# A two-helix minibinder against a bacterial DUF2780 protein

A leucine near the start of a short helix, set between a methionine and a glycine, was the landmark of this site on a bacterial DUF2780 domain-containing protein. All structures and binding effects described here were inferred by computation, not observed.

Target sequence: MELIKLLTEKLGVSQDQAQGGAGLLFQLAKDKLGPEDFGQIAQQVPGIDAMVESAPESGMLGSALKGLASGLGGGNAGLGNLAGLAGGFSKLGMDSGMIGKFVPVLLSFVQAKGGEALKGMLSRALS

Starting binder: SKAEMYASRMRIIRAVYNILRRMLRAKGKSRRIRRKLRALDKDYKAIMDFLMILYLREVAKAQ

The predicted pose of the binder on its target:
């Protein structure tokens, strides 16, 4: 896959790390954007569904935080998502600093395929 | 501020982690429980490292 190759070449990660890490970030985007808006991104990213399916599941702490965020509402709504992202990167053998390196690569790829509008959409979803 | 938000989230995460860790330790000392404890500790470190990155980034913006 073109995106997976780009991630491995630019970041020096394995194919499994690239697929799982991109999967975690696209899963977050899907949760934030909803099906219509995410569908616009998905049209431009072949294999995105497989990447999302490859995303590691939340651990015990991430799951508890997602449950708590449901009950607390508003200000803590993203707590479980952040926990899932960080925990997922760790399960893939990547430190949390790598999250910040993945994001620009994903944004650049989406821009090249669907222009500034799709890049902007993805950027806001990953903020 | 966003920095205060991340600091508050870190305190919440620590409280939840402490509760979960105590609950696991109360279940015994089997190999299965020790594996779960190690997974929980690794997960906690990764999450707190990420929040610290975000927190420090916000602090740097304020300077």
């Amino acid at each position: 896959m073109e995106l997976i190759k780009l991630l491995t070449e630019k970041l020096g990660v394995s194919q499994d790390q690239a697929q799982g890490g991109a999967g975690l970030l696209f899963q977050l985007a899907k949760d934030k954007l909803g099906p219509e808006d995410f569908g616009q991104i998905a049209q431009q990213v072949p294999g995105i569904d497989a990447m999302v399916e490859s995303a590691p599941e939340s651990g015990m702490l991430g799951s508890a935080l997602k449950g708590l965020a449901s009950g607390l509402g508003g200000g803590n709504a993203g707590l479980g998502n952040l926990a899932g992202l960080a925990g997922g990167f760790s399960k893939l053998g990547m430190d949390s600093g790598m999250i910040g390196k993945f994001v620009p690569v994903l944004l650049s790829f989406v821009q090249a395929k669907g222009g500034e509008a799709l890049k902007g959409m993805l950027s806001r979803a990953l903020s | 501020s966003k920095a205060e938000m991340y600091a508050s989230r870190m305190r919440i995460i620590r409280a939840v982690y402490n509760i979960l860790r105590r609950m696991l330790r109360a279940k015994g000392k089997s190999r299965r429980i020790r594996r779960k404890l190690r997974a929980l500790d690794k997960d906690y470190k990764a999450i707190m490292d990420f929040l610290m990155i975000l927190y420090l980034r916000e602090v740097a913006k304020a300077q």

That leucine, the target's Leu61, met both binder helices. Helix 1 also lay against target Met60, Leu65 and Leu79, while helix 2 reached across Leu82 to Ile99. Each variant was built on, and compared with, the best design so far, called the reference.

## The leucine-rich face

Against the starting binder, R9Y/Y17W/F50Y was predicted to be stronger, and it became the reference. On helix 1, Arg9 had hydrogen-bonded to the target's Gly75 backbone and touched Leu79; Tyr9 instead lay against Gly78, Leu79 and Leu82. Trp17 still met Leu61, and Tyr50 on helix 2 kept the phenylalanine's contacts. Binder Tyr6, Ile12 and Leu51 also joined the interface. Broader burial of the target's leucines may have helped, though no single mutation could be credited.

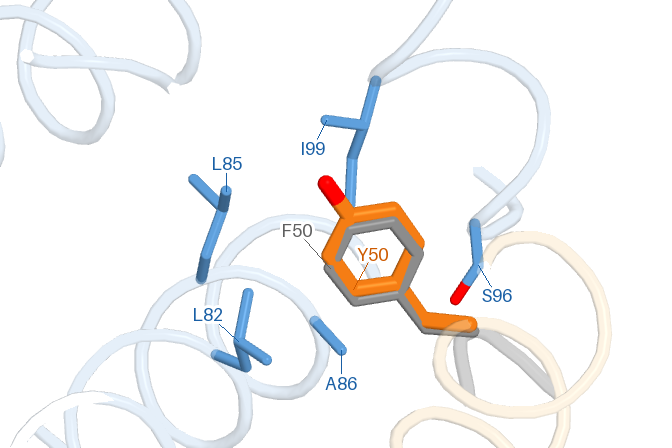
F50Y beside target Leu82, Leu85, Ala86, Ser96 and Ile99, with the old side chain gray, the new one orange and target residues blue. Only one of the repeated predictions is pictured each time, with dashes for its possible hydrogen bonds; only those that persist from model to model count as bonds in the text.

Given I13T/I19T, the binder was expected to bind better, and both mutations were kept. On helix 1, the smaller Thr13 held target Leu65 but gave up Leu79, which binder Leu51 now reached. Position 19 had no lasting target contact either way. These contacts did not clearly explain the gain.

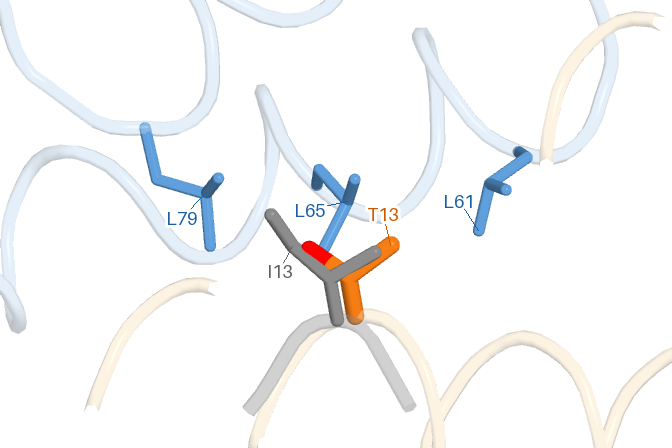
I13T with target Leu61, Leu65 and Leu79.

With Y9F/L20V/K42R/D43S, predicted binding deteriorated sharply, and no reliable complex emerged. Phe9 lacked the tyrosine's hydroxyl, and Val20 shortened a side chain that had covered target Met60 and Leu61. On helix 2, Lys42 and Asp43 had only grazed the target. The cause could not be singled out.

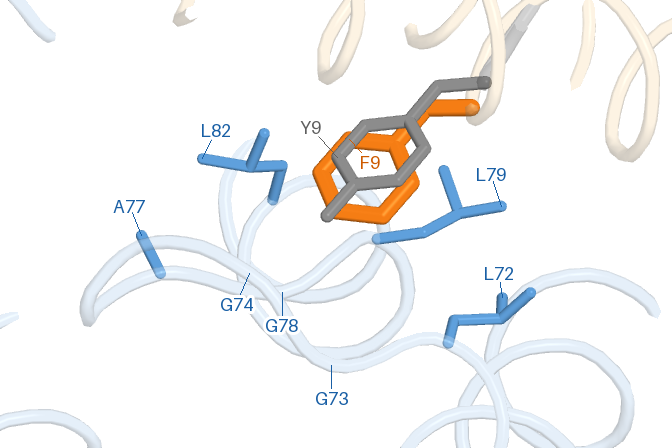
Y9F, overlaid on the reference pose, with target Leu72, Gly78, Leu79 and Leu82.

## The Gly59 and Gly75 loops

Y9Q/W17Y/D43E/L56E was computed to be stronger than the reference and replaced it. Where binder Asp43 had barely reached, Glu43 hydrogen-bonded to the backbone of target Gly59, Met60, Leu61 and Gly62. The first turn of a helix exposes backbone NH groups that suit a carboxylate, and glutamate's extra methylene plausibly brought them within range.

Gln9 restored the hydrogen bond to target Gly75 and touched Asn76 and Leu79. Binder Met5 now met Gly75, Ser8 bonded to Asn76 and Ile12 rested against it, while Tyr6 left Leu82. Tyr17 still touched Leu61, and position 56 stayed clear of the target.

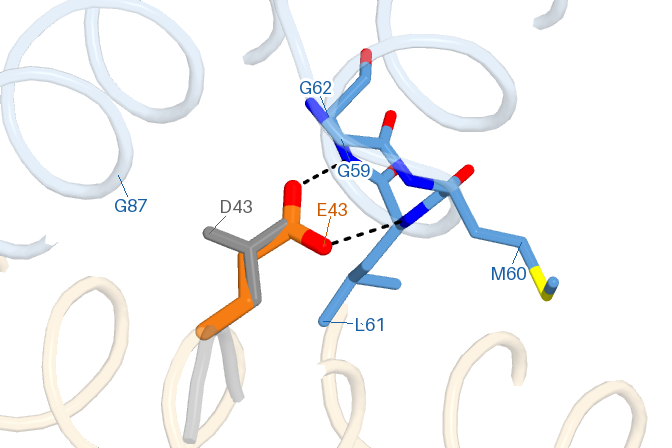
D43E with target Gly59, Met60, Leu61, Gly62 and Gly87.

Carrying Q9E/E43A/Y50L/I53L, the binder was expected to bind far worse, and it found no dependable pose. Ala43 could not make glutamate's hydrogen bonds, and Glu9 lacked the amide that could donate one to target Gly75. Leu50 also removed the ring from the patch around target Leu85 and Ile99, while Leu53 reshaped a contact with Ser96.

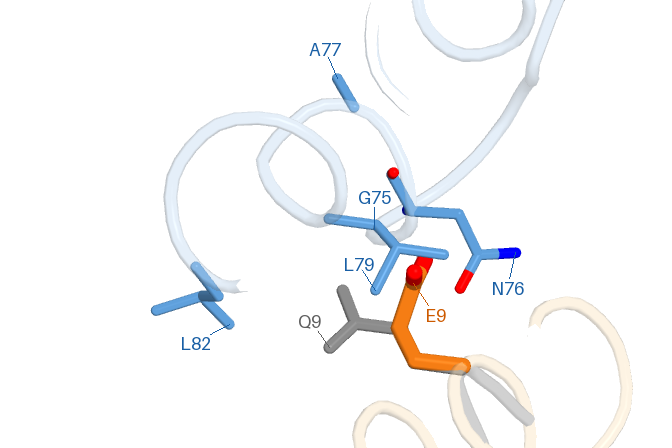
Q9E, overlaid on the reference pose, with target Gly75, Asn76 and Leu79.

E43L/D49V made modelled binding fall steeply, leaving no trustworthy complex. Binder Asp49 had only brushed target Ser96, so suspicion fell mainly on Leu43, which offered hydrocarbon to backbone groups needing a polar partner.

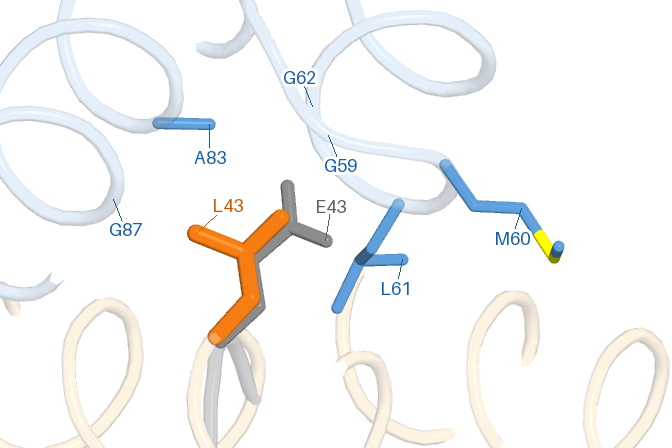
E43L, overlaid on the reference pose, with target Gly59, Met60, Leu61 and Gly62.

## Around Leu61

Next to the reference, L20T/E43W/I47V was predicted to be much weaker and could not be placed reliably. Trp43 replaced the carboxylate with a bulky ring. Thr20 and Val47 shortened two side chains that had enclosed target Leu61, so both polar and nonpolar contacts probably suffered.

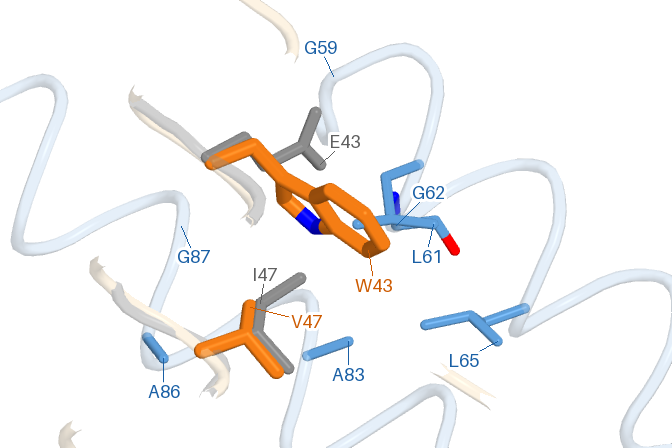
E43W and I47V, overlaid on the reference pose, with target Gly59, Leu61, Gly62 and Ala83.

Given I12L/L40I/E43M, the binder was expected to bind much worse, although it retained a pose. Met43 touched target Ser58, Leu61 and Gly87 but made none of the backbone hydrogen bonds. Ile40 shifted from Leu61 to Met60, and Leu12 traded Asn76 for Leu68 and Leu72 while keeping Leu79. Binder Gln9 lost its contact with Asn76, as did Leu51 with Leu79. New nonpolar contacts apparently could not compensate.

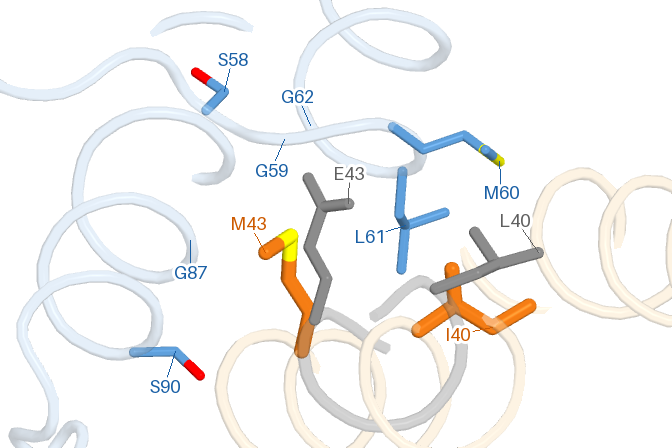
E43M and L40I with target Ser58, Met60, Leu61 and Gly87.

Under Y17I/K42Y, computed binding dropped heavily, and no convincing complex formed even with Glu43 intact. Tyrosine and tryptophan at binder position 17 had both reached target Leu61, which the shorter isoleucine perhaps could not. Alternatively, Tyr42 may have crowded target Ser90, which lysine had only skimmed.

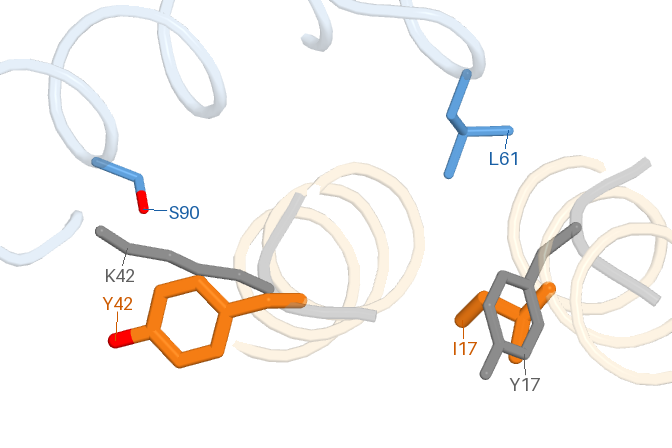
K42Y and Y17I, overlaid on the reference pose, with target Leu61 and Ser90.

## From Leu79 to Ser96

Q9Y/T13A/Y50F was predicted to be about equivalent to the reference, which stayed in place. Tyr9 returned to target Gly78, Leu79 and Leu82, and binder Tyr6 regained Leu82, but the contacts with Gly75 and Asn76 disappeared. Ala13 barely reached the target. Phe50 kept the tyrosine's partners and added Leu82, suggesting that the hydroxyl was dispensable. Nonpolar gains seemed to balance the losses at the loop.

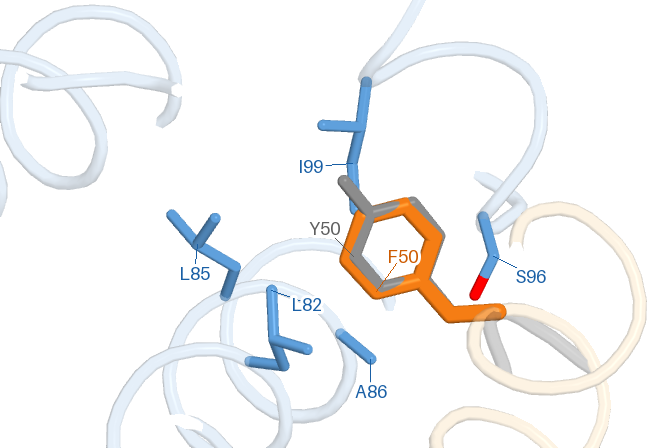
Y50F with target Leu82, Leu85, Ala86, Ser96 and Ile99.

With E43N/A46K, the binder was expected to bind far worse, and its placement became uncertain. Asn43 was polar, but shorter than glutamate and uncharged. Binder Ala46 had sat close enough for its backbone to bond with target Ser96, so a long lysine may have been hard to accommodate.

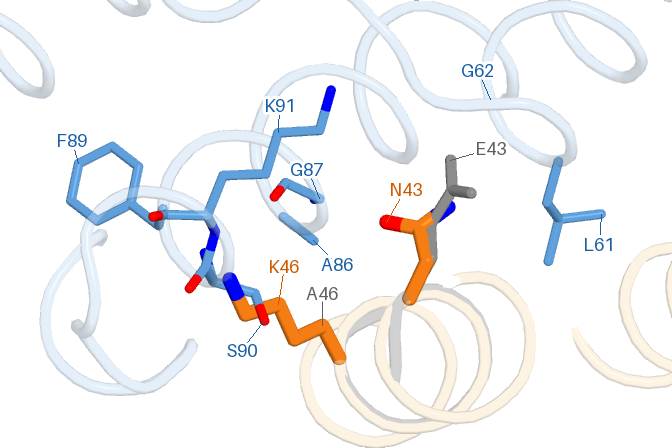
E43N and A46K, overlaid on the reference pose, with target Leu61, Gly62, Ala86 and Ser90.

## The crossing of the binder helices over Leu61 and Leu65

For T13F/E43G, predicted binding deteriorated greatly, without a credible pose. Gly43 removed the hydrogen-bonding side chain altogether and may have loosened helix 2. Phe13 put a large ring where threonine had fitted against target Leu65.

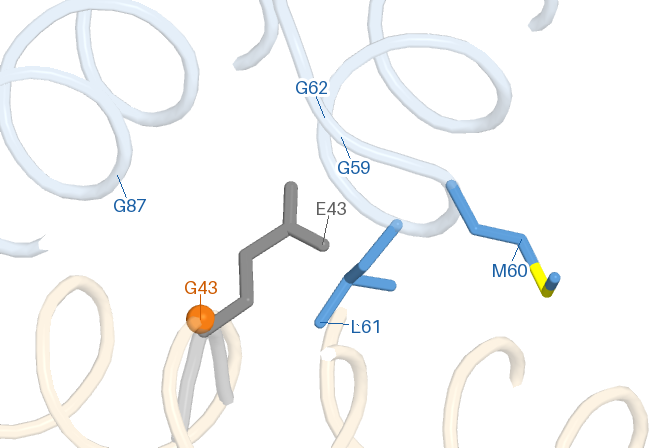
E43G, overlaid on the reference pose, with target Gly59, Met60, Leu61 and Gly62.

M5I/Y44L/I47T/I53V was modelled as far weaker than the reference, with no well-defined complex. Binder Tyr44 and Ile47 had both pressed on target Leu61, and a smaller leucine and a polar threonine probably covered it less well. The mutations at positions 5 and 53 also altered side chains that had met target Gly75 and Ser96.

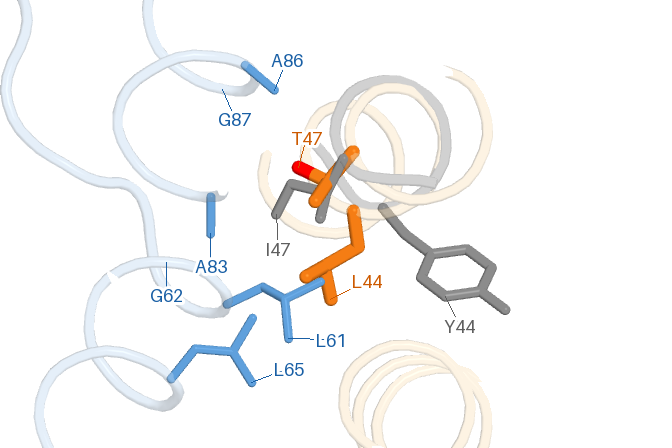
I47T and Y44L, overlaid on the reference pose, with target Leu61, Leu65 and Ala83.

Given Q9E/L20K/Y44L, the binder was expected to bind much worse, and its pose was unreliable. Lys20 brought a charge to the nonpolar target residues Met60 and Leu61, Leu44 removed a ring beside Leu61, and Glu9 placed an acid near the Gly75 backbone. Any of these could have contributed.

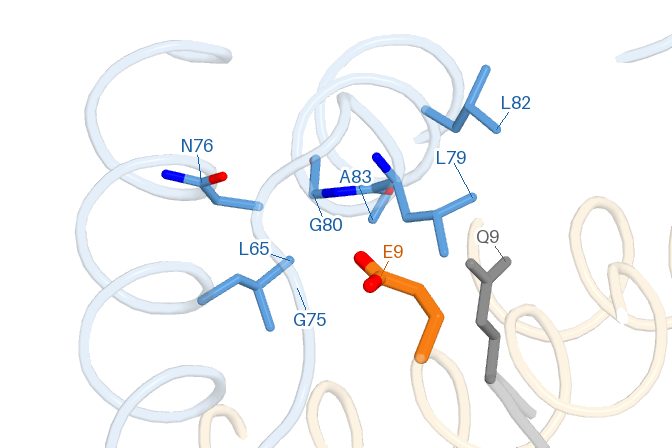
Q9E with target Gly75, Asn76 and Leu79.

L40E/K42N/I47V lowered predicted binding, and the reference was retained. Glu40 gained hydrogen bonds to the backbone of target Met60 and Leu61, but both it and Val47 stopped packing against Leu61. Asn42 still only grazed Ser90. Binder Ala46 gained Ala86, while Ser8 and Gln9 lost Asn76 and Thr13 lost Leu65. The added hydrogen bonds seemingly did not repay these losses.

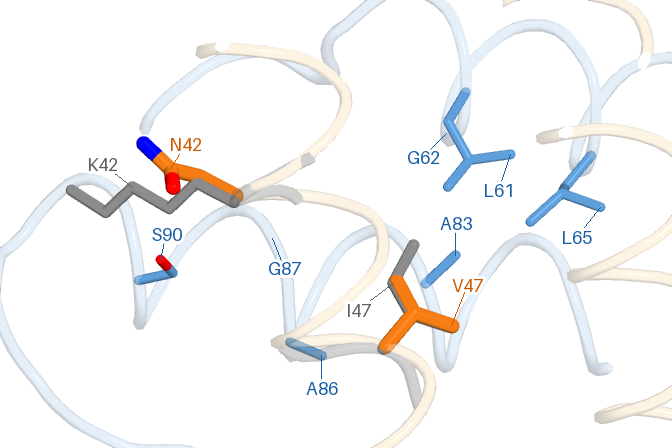
I47V and K42N with target Leu61, Ala83 and Ser90.

Against the reference, Q9E/T13I/A46L was predicted to be far weaker and yielded no dependable complex. Ile13 had been accommodated in the starting binder, so likelier causes were the charge of Glu9 near target Gly75 or the bulk of Leu46 near Ser96.

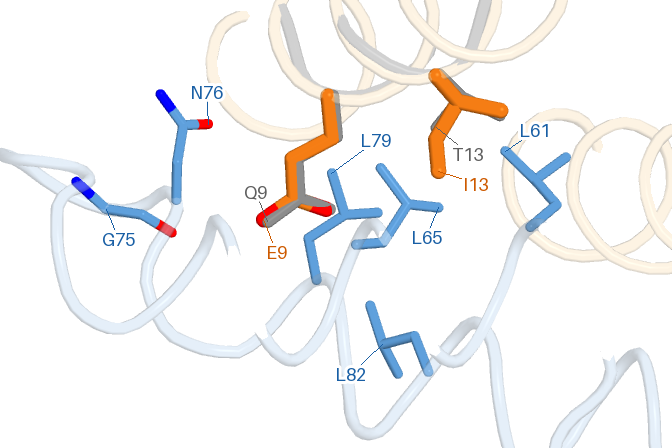
Q9E and T13I, overlaid on the reference pose, with target Leu65, Gly75, Asn76 and Leu79.

## The whole interface

The best design came from the fourth variant and differed from the start by R9Q/I13T/I19T/D43E/F50Y/L56E. It was predicted to bind far better than the starting binder, with a confidently modelled interface.

Final binder: SKAEMYASQMRITRAVYNTLRRMLRAKGKSRRIRRKLRALDKEYKAIMDYLMILYEREVAKAQ

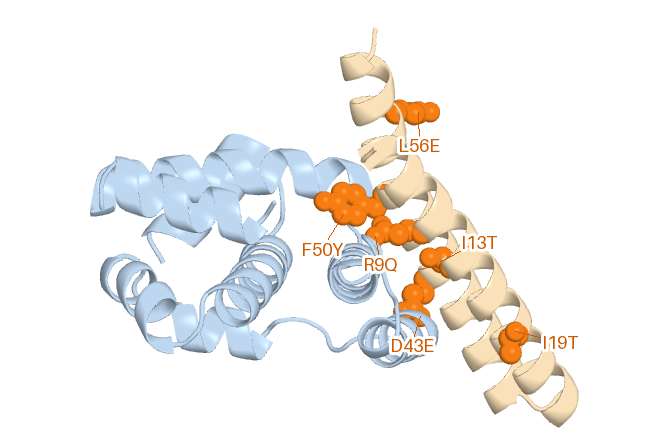
The final complex, with the target pale blue, the binder pale orange and side chains that differ from the start as orange spheres.

The predictions favored glutamate at binder position 43, facing the target backbone from Gly59 to Gly62. Every variant that replaced it fared far worse, though each also carried other mutations. They also favored a nonpolar enclosure for target Leu61, built from Val16, Leu20, Leu40 and Ile47, with aromatic rings at 17 and 44.

Position 50 suited either phenylalanine or tyrosine against target Leu85, Ala86 and Ile99. Position 9 could use glutamine to bond with the Gly75 loop or tyrosine to cover Leu79 and Leu82, and a modest side chain such as threonine served at 13. The combinations to avoid, by these predictions, included glutamate at 9, bulk at 46, and smaller or charged replacements for the nonpolar side chains around Leu61.